# A greasy residue in a ring of positive charge: designing a binder for a DUF116 domain

One isoleucine gives this site its character. It sits on a surface helix among lysines and an arginine, a small water-shy spot surrounded by positive charge. A binder here has to satisfy both kinds of chemistry at once. The protein is a DUF116 domain-containing protein from an unclassified member of Candidatus Margulisiibacteriota, and the stretch shown may be only one of its domains.

Target sequence: MRKFLFLPHCLRNVGVCKALLDEEGYKCVRCGQCKITEITEDALTQGFIVYIVPGASMVKKIFSTLSVTDEDLIIGVACEAELKDLRKNFISNKFNPKNKIAVVLDKDGCVNTDISLSKISKHLKA

The isoleucine is I91. On the same helix lie K84, R87, K88, F90 and S92. A loop carrying K94, F95, P97 and K98 follows, then a strand with K100, I101 and A102. K122 and H123 lie on a further helix.

The binder is a 69-residue miniprotein of three helices.

Starting design: PTAFDRLMALMGNMSEADSDRAADDMMDLYEEIEAEEGVDIFNISEATFDRLAAKYDRKFQALVDRALN

Modelled complex:
């Protein structure tokens, strides 16, 4: 069983973020300038593979490229605008909802959003 | 197996077009369940999902029947 965490790009501190974007998302350098560093470090300690993505279309491509299956644990974090597309990606990949988790951000918008760390960390220990 | 389990198996053996249509139907049913139960299907325990799959078995069976049509 593989464990995946998908974080949205809008959690980035856009003004200072040095992460380069490629076909697997933003490559976090763990600089400590936003919550992505702390979330990523906790997730890596728990054995997760972490992606930071610009939207649901890249998530869909990653699911296909890695041949993600019903047995894989997926936690996806999204703003409300992207949440419906994330849920559709789970359903269209025929995933059982038991190990596919969709978490909504605490703050609306597409730039410098926020989330309580406990909303994510409770799923990392499952 | 529940009707949910049968539907998931059927979706695995469909064409992409048929599977996409079944996924849209399943999303509509998930939204109905979420509204009635006050839950988020993709943020509940396995035990809670199993209970809901059993409670809504007839509605999942209707989707199975549609997929076989």
């Amino acid at each position: 069983m593989r464990k995946f965490l998908f974080l949205p790009h809008c959690l980035r501190n856009v003004g200072v973020c040095k992460a380069l974007l490629d076909e697997e998302g933003y490559k976090c350098v763990r600089c400590g300038q936003c919550k992505i560093t702390e979330i990523t470090e906790d997730a890596l300690t728990q054995g997760f593979i972490v992606y930071i993505v610009p939207g649901a279309s890249m998530v869909k491509k990653i699911f296909s490229t890695l041949s993600v299956t019903d047995e894989d644990l997926i936690i996806g974090v999204a703003c409300e605008a992207e949440l419906k597309d994330l849920r559709k990606n789970f359903i269209s990949n025929k995933f059982n909802p038991k190990n596919k988790i969709a978490v909504v951000l605490d703050k609306d918008g597409c730039v410098n959003t926020d989330i309580s760390l406990s909303k994510i960390s409770k799923h990392l220990k499952a | 197996p529940t009707a949910f389990d049968r539907l998931m198996a059927l979706m695995g053996n469909m064409s992409e077009a048929d599977s996409d249509r079944a996924a849209d139907d399943m999303m509509d049913l998930y939204e109905e369940i979420e509204a009635e139960e006050g839950v988020d299907i993709f943020n509940i325990s396995e035990a809670t999902f199993d209970r809901l799959a059993a409670k809504y078995d007839r509605k999942f069976q209707a989707l199975v029947d549609r997929a076989l049509n």

Its helix 2 lay along the target helix, with M26, M27 and Y30 on I91 and the acids D24, E31 and E34 paired with K88, K84 and R87. The loop after it placed F42 against the greasy residues, and helices 1 and 3 reached the target's loop. Structures and outcomes alike are computed: they are plausible forecasts from a structural model, and none has been tested in the laboratory. Each round below changed the running best, which at first was the starting design.

## Round 1: F49→K

F49, on the binder's helix 3, packed its ring against the target's P97 and K98. The edit put a lysine there.

The modelled interface deteriorated, and the running best stayed as it was. The model gave no dependable placement for K49, so its contacts cannot be described. A likely reason is charge: a lysine gives up the ring that covered P97 and brings a second positive charge close to K98.

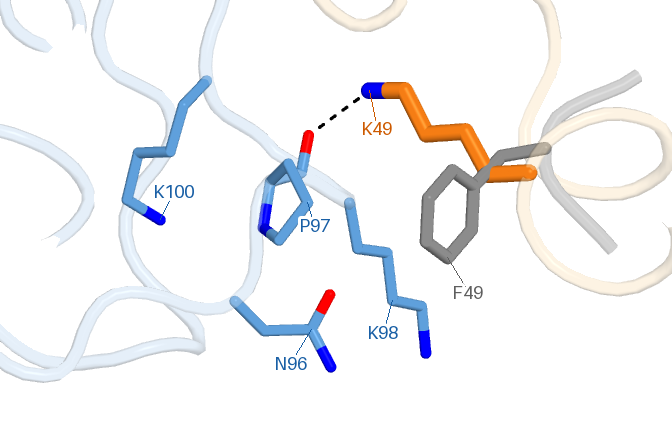
Close-up of F49→K, with the old side chain in gray, the new one in orange and the target's N96, P97, K98 and K100 in blue. Only one of the repeated predictions is pictured each time, with dashes for its possible hydrogen bonds; some don't hold up in repeat predictions, and the text doesn't count them.

## Round 2: T2→S

T2 lies near the binder's front end, in a loop with no lasting contact to the target. Serine keeps the hydroxyl and drops a methyl group.

Predicted binding was essentially unchanged, and the edit was not carried forward. S2 made no lasting contact either, which probably explains the result.

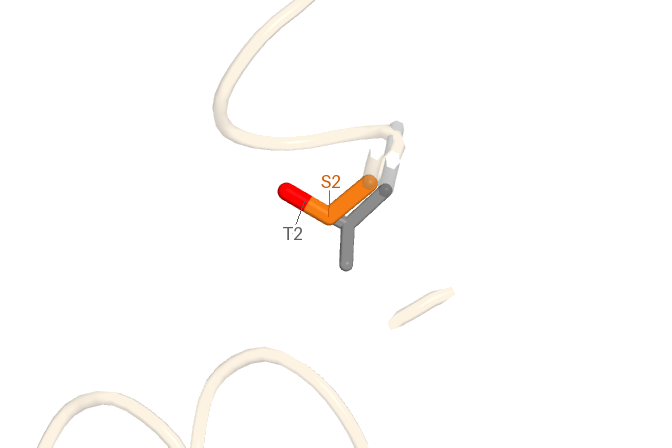
Close-up of T2→S, where no target residue is near enough to be drawn.

## Round 3: M27→Y + N43→V

Two binder positions changed together. M27, in the middle of helix 2, lay over I91 and the neighboring K84 and K88. N43, in the loop before helix 3, hydrogen-bonded to H123. The edits offered a bulky ring at the first and a greasy, branched side chain at the second.

The pair was predicted to bind more weakly, and the running best was kept. Neither new side chain was placed with confidence. Valine cannot replace the side-chain hydrogen bonding of asparagine, which may have contributed, but the two effects cannot be separated.

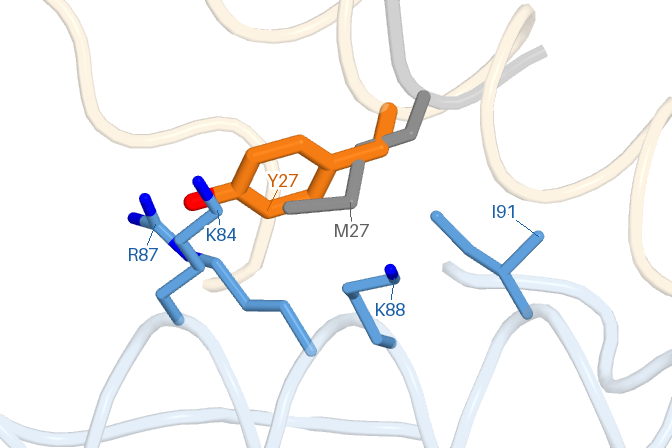
Close-up of M27→Y, with the target's K84, R87, K88 and I91.

## Round 4: R58→K

R58 sits on helix 3, away from the target. The edit exchanged one positively charged side chain for another.

By the score the two designs were level, and R58 remained. Neither arginine nor lysine had a steady partner across the interface, so a neutral result is unsurprising.

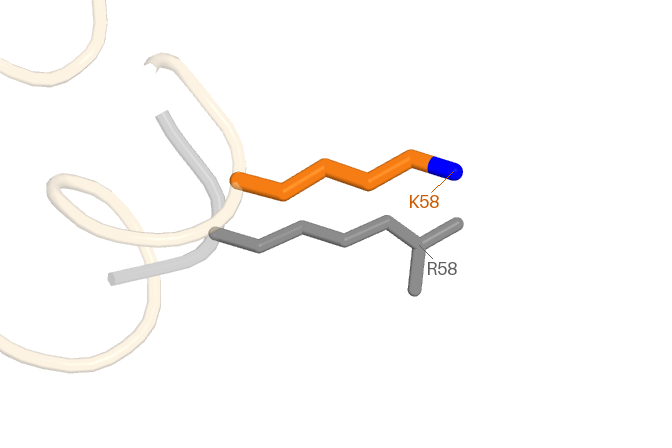
Close-up of R58→K, with no target residue near enough to be drawn.

## Round 5: E34→L

E34, toward the end of helix 2, formed a salt bridge with the target's R87. Leucine is similar in bulk but carries no charge.

The variant was inferior by the score, and E34 stayed. The pose around L34 was too uncertain to read. Because this was the only edit, the loss can be tied to the position, and the missing partner for R87's charge is the probable cause.

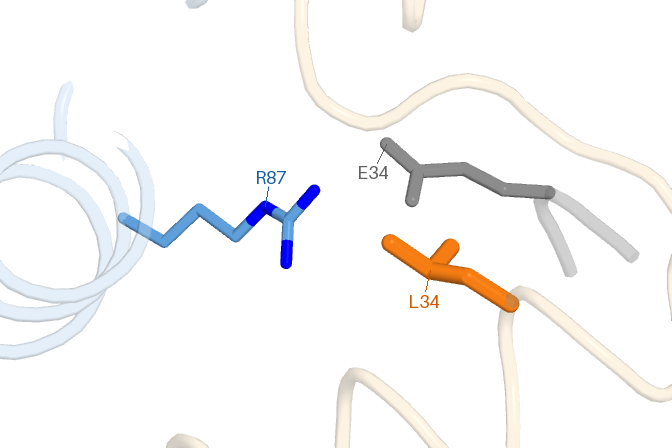
Close-up of E34→L, with the target's R87.

## Round 6: S19→F

S19, near the start of helix 2, hydrogen-bonded to K94. The edit replaced this small polar residue with a large aromatic one.

The modelled interface became worse, so the serine was retained. F19 had no reliable position. Phenylalanine's side chain cannot hydrogen-bond to K94 as serine's can, and its size may also have been hard to accommodate.

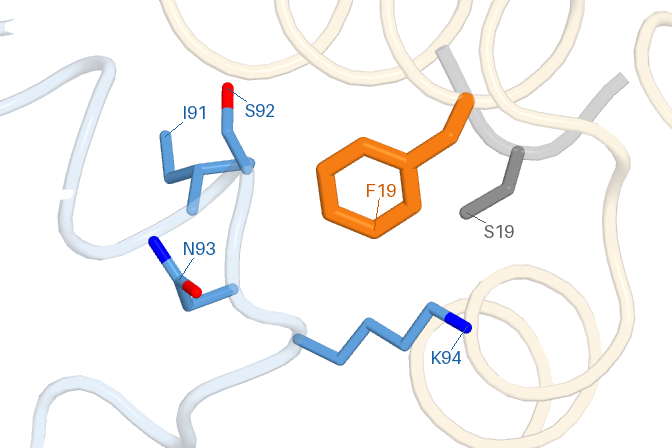
Close-up of S19→F, with the target's I91, S92, N93 and K94.

## Round 7: Y30→F + N43→D

Y30, on helix 2, packed on I91, and N43 hydrogen-bonded to H123. The first edit removed only the tyrosine's hydroxyl; the second turned a neutral amide into an acid.

This pair was predicted to bind more tightly and became the running best. F30 still covered I91, and D43 kept the hydrogen bond to H123. Elsewhere, D20 gained a salt bridge with K88, while I41 lost its packing on P97. A ring without a hydroxyl may suit greasy I91 better, but the edits were never tried apart, so neither can claim the gain.

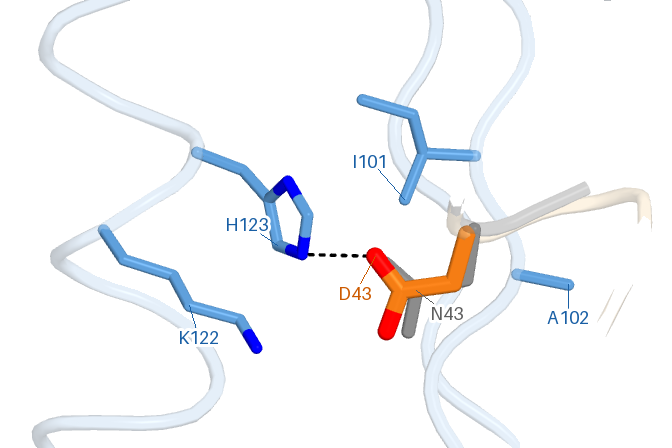
Close-up of N43→D, with the target's I101, A102, K122 and H123.

## Round 8: D40→E + F42→Q

Both edits fell in the loop after helix 2. D40 held a salt bridge with R87. F42 packed on R87, F90, I91, F95 and A102, and its backbone hydrogen-bonded with that of A102. Glutamate lengthened the acid by one carbon, while glutamine replaced the ring with a polar amide.

The modelled interface deteriorated severely, and both original residues stayed. Neither replacement had a trustworthy pose. Glutamine is a poor match for so greasy a pocket, a plausible cause, though the longer acid may have added to the harm.

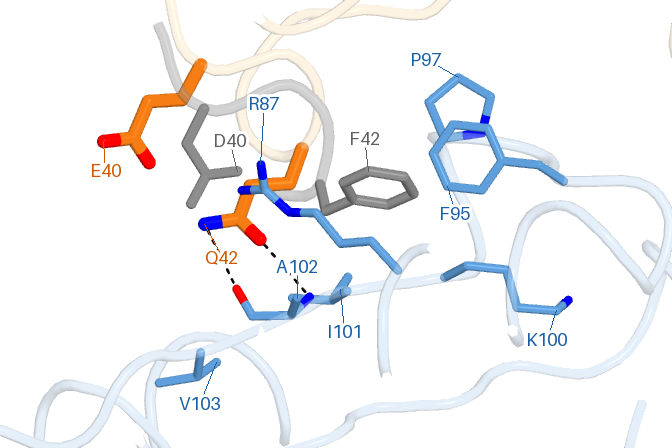
Close-up of D40→E and F42→Q, with the target's R87, F95, P97, K100, I101, A102 and V103.

## Round 9: M27→E + F30→R + E46→N

This round changed three contact residues. M27 packed on K84, R87, K88 and I91, and F30 on I91. E46, on helix 3, both packed on K98 and formed a salt bridge with it. The edits put an acid, a base and a neutral amide in their places.

The triple was predicted to bind far more weakly, and nothing was carried forward. None of the new contacts could be resolved. Two greasy side chains near I91 had become charged, which probably hurt, but the share of each edit is unknown.

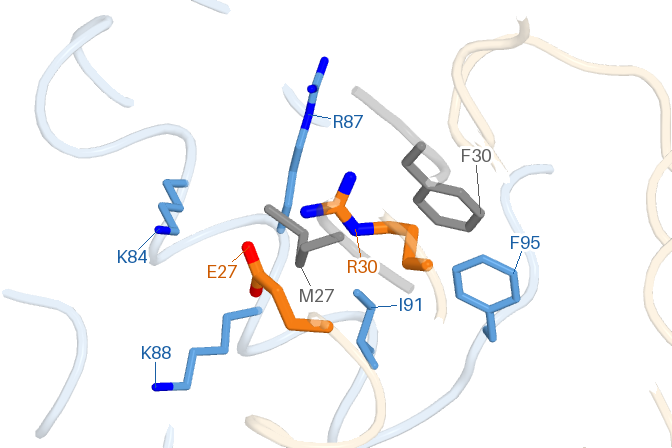
Close-up of M27→E and F30→R, with the target's K84, R87, K88, I91 and F95.

## Round 10: D24→E + F30→V + F42→V

D24 formed a salt bridge with K88, F30 packed on I91, and F42 filled the greasy pocket around F90, I91, F95 and A102. Here the acid was lengthened, and both rings gave way to the much smaller valine.

By the score this was inferior by a wide margin, and the running best held. No confident arrangement emerged for the three. Valine is greasy but covers far less surface than phenylalanine, so lost packing is a reasonable suspect; the blame cannot be divided.

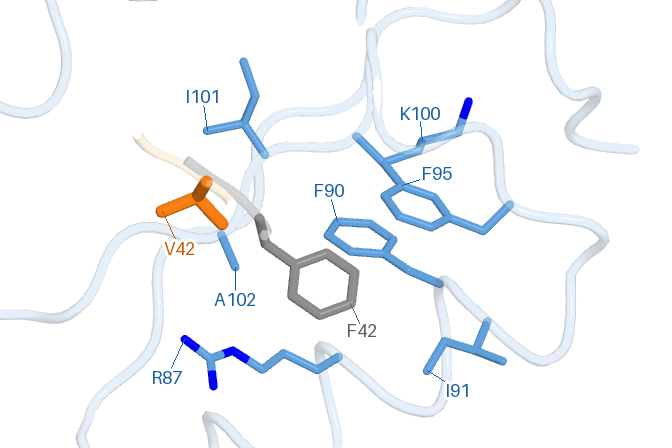
Close-up of F42→V, the variant laid onto the earlier design's pose, with the target's R87, F90, I91, F95, K100, I101 and A102.

## Round 11: M26→I + F30→M + E46→K

M26 and F30 both packed on I91, while E46 packed on K98 and paired with its charge. The first two edits swapped one greasy side chain for another. The third reversed a charge.

The predicted strength hardly moved, and the design was not adopted. I26 still covered I91, M30 touched both I91 and F95, and K46 packed on K98 without the salt bridge. The greasy cover over I91 survived, which may be why the combination was tolerated, although gains and losses could also have canceled.

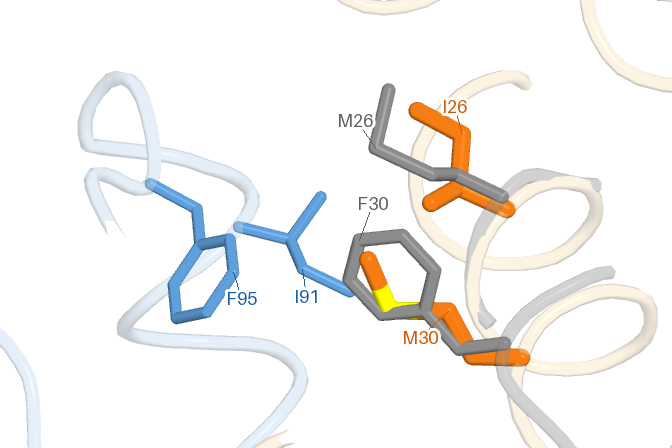
Close-up of M26→I and F30→M, with the target's I91 and F95.

## Round 12: G12→T

G12, toward the end of helix 1, only grazed K94. Threonine added a small, branched side chain.

The outcome was a tie, so glycine stayed. T12 made the same marginal contact with K94, in keeping with the lack of change.

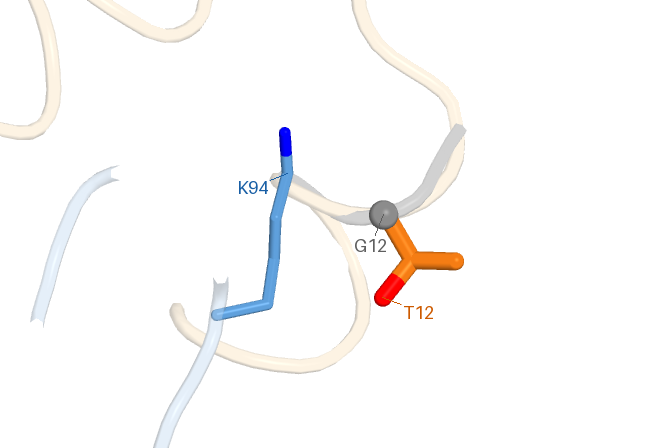
Close-up of G12→T, with the target's K94.

## Round 13: D20→R + F30→L + F49→Y

D20 formed a salt bridge with K88, F30 packed on I91, and F49 packed on P97. The edits reversed the charge at the first position, replaced a ring with leucine at the second, and added a hydroxyl at the third.

The predicted interface was much poorer, and all three original residues remained. The new side chains could not be placed reliably. An arginine where an acid had faced K88 would be expected to repel it, but the other two edits may share the blame.

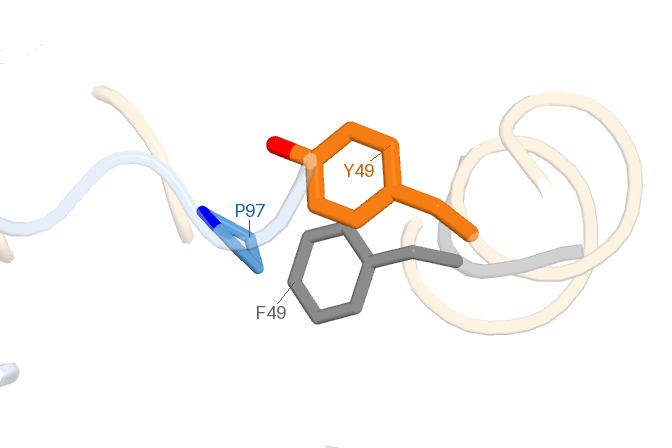
Close-up of F49→Y, the variant laid onto the earlier design's pose, with the target's P97.

## Round 14: I41→M

I41, in the loop beside F42, had no lasting contact with the target in the running best. Methionine is also greasy, but longer and more flexible.

The single edit was superior by the score and became the running best. M41 made only a fleeting contact with F95, and D43 lost its hydrogen bond to H123. These contacts do not explain the improvement.

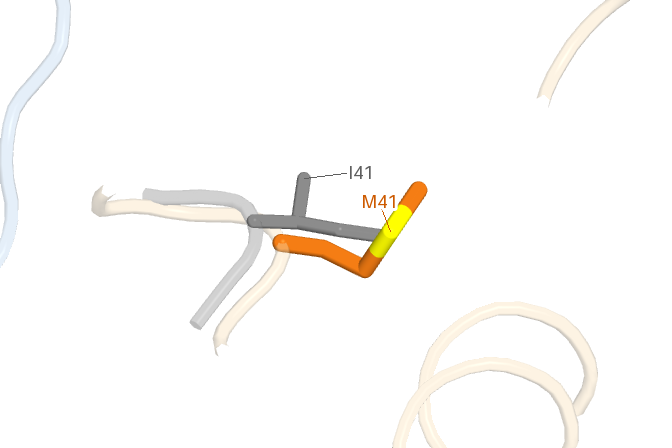
Close-up of I41→M, with no target residue near enough to be drawn.

## Round 15: D20→S + E31→T

Two acids on helix 2 changed together. D20 was paired with K88 and E31 with K84. Serine and threonine are polar but uncharged.

The variant was predicted to bind far more weakly, and both acids were kept. The model was unsure where the new side chains lay. Losing two negative charges opposite two lysines is the likeliest reason, though the contribution of each remains open.

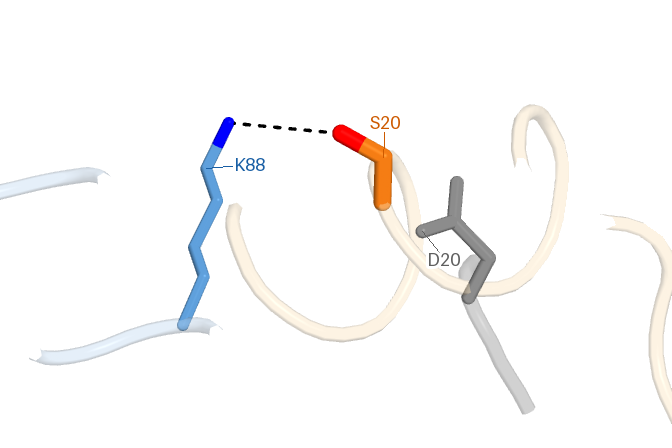
Close-up of D20→S, with the target's K88.

## Round 16: E16→Y + E46→K

E16, at the start of helix 2, lightly touched K60, while E46 packed on K98 and formed a salt bridge with it. One acid became a large aromatic residue, the other a base.

The modelled interface worsened, and the running best was unchanged. Y16 had no steady contact, and K46 packed on K98 and N99. F42 gained packing on P97, D43 regained its hydrogen bond to H123, and D50 packed on K98. Those additions do not account for the decline. E46→K had been tolerated in another combination, so it cannot simply be blamed.

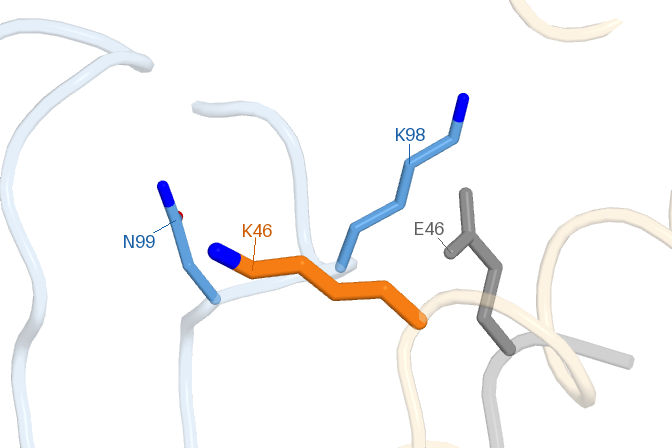
Close-up of E46→K, with the target's K98 and N99.

## Round 17: M27→F + E34→S + D40→L

M27 packed on K84, R87, K88 and I91, while E34 and D40 both formed salt bridges with R87. The edits introduced a ring, a small polar residue and a greasy one.

Predicted binding fell sharply, and none of the edits was kept. No dependable contacts could be read for them. R87 stood to lose both acidic partners at once, a probable cause, but the effect of the new ring cannot be separated out.

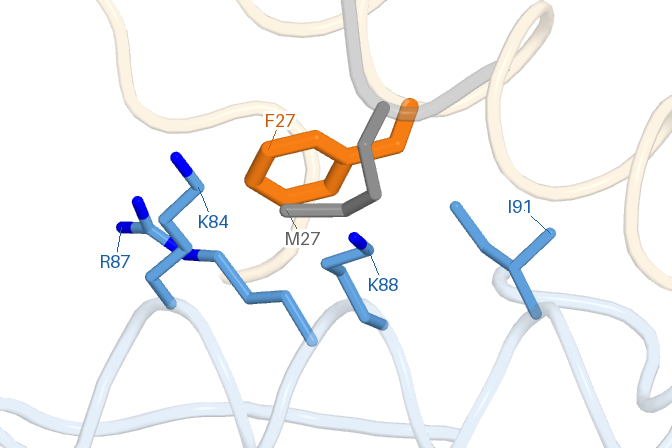
Close-up of M27→F, with the target's K84, R87, K88 and I91.

## Round 18: G12→A + S19→E + R66→K

None of these three positions had a steady contact in the running best; S19's earlier bond to K94 was already gone. Alanine added a methyl group on helix 1, glutamate put an acid at the start of helix 2, and lysine preserved the positive charge on helix 3.

The triple was predicted to bind far more tightly and became the running best. E19 hydrogen-bonded to S92 and packed on it, while A12 and K66 still lacked steady contacts. E19's new polar contact is the visible candidate for the gain, but no variant isolated it.

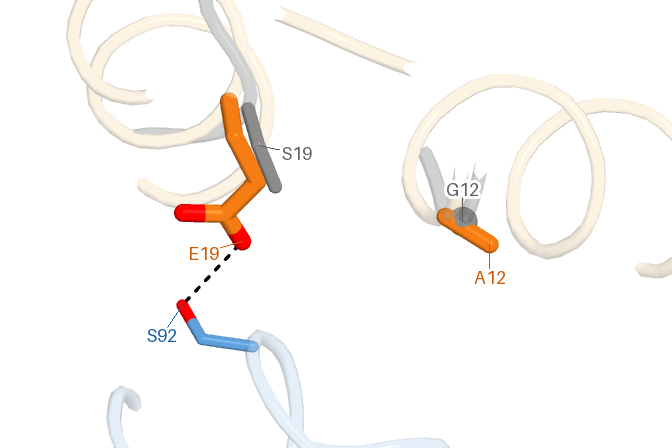
Close-up of G12→A and S19→E, with the target's S92.

## The final design

The design from round 18 was the best overall, and its predicted interface was far better than the starting one. It carries Y30→F, N43→D, I41→M, G12→A, S19→E and R66→K.

Final design: PTAFDRLMALMANMSEADEDRAADDMMDLFEEIEAEEGVDMFDISEATFDRLAAKYDRKFQALVDKALN

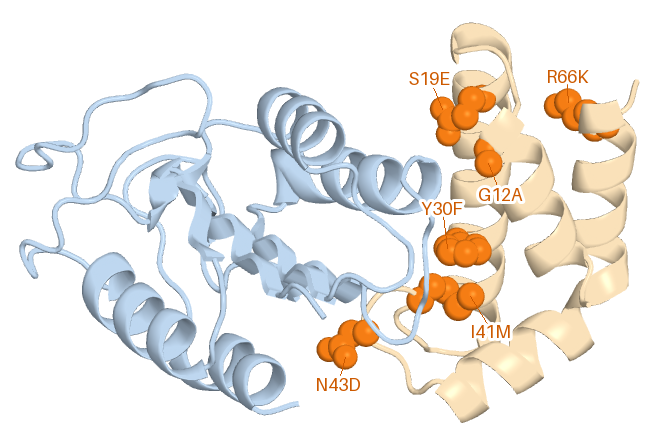
The whole final complex, with the target in pale blue, the binder in pale orange and the side chains that differ from the start as orange spheres.

## What this target wants from a binder

The predictions favor a greasy center framed by acids. At the center, the binder's F42 reaches F90, I91, F95 and A102, while M26, M27 and F30 cover I91. Position 42 seems to need a large aromatic side chain: glutamine and valine both appeared in much weaker designs, though always with other edits. Position 30 favors a greasy residue; phenylalanine served well and methionine was tolerated in company. At 27, tyrosine, glutamate and phenylalanine all came with losses, so methionine is the safer choice, though none was tested alone.

Around that center, acids answer the positive charges: D20 and D24 face K88, E31 faces K84, and E34 and D40 face R87. The evidence is firmest at 34, where leucine alone weakened the prediction. Elsewhere the acids changed only in combinations. At 19, phenylalanine alone was unfavorable, while glutamate arrived with the largest gain and a contact to S92.

On helix 3, F49 suits the F95 and P97 surface, and lysine there is best avoided. The acid at 46 looks less essential, since its replacement by lysine gave mixed results. Positions without steady contacts, such as 2 and 58, offered little to gain from conservative swaps, yet I41→M shows that contacts alone do not foretell every improvement.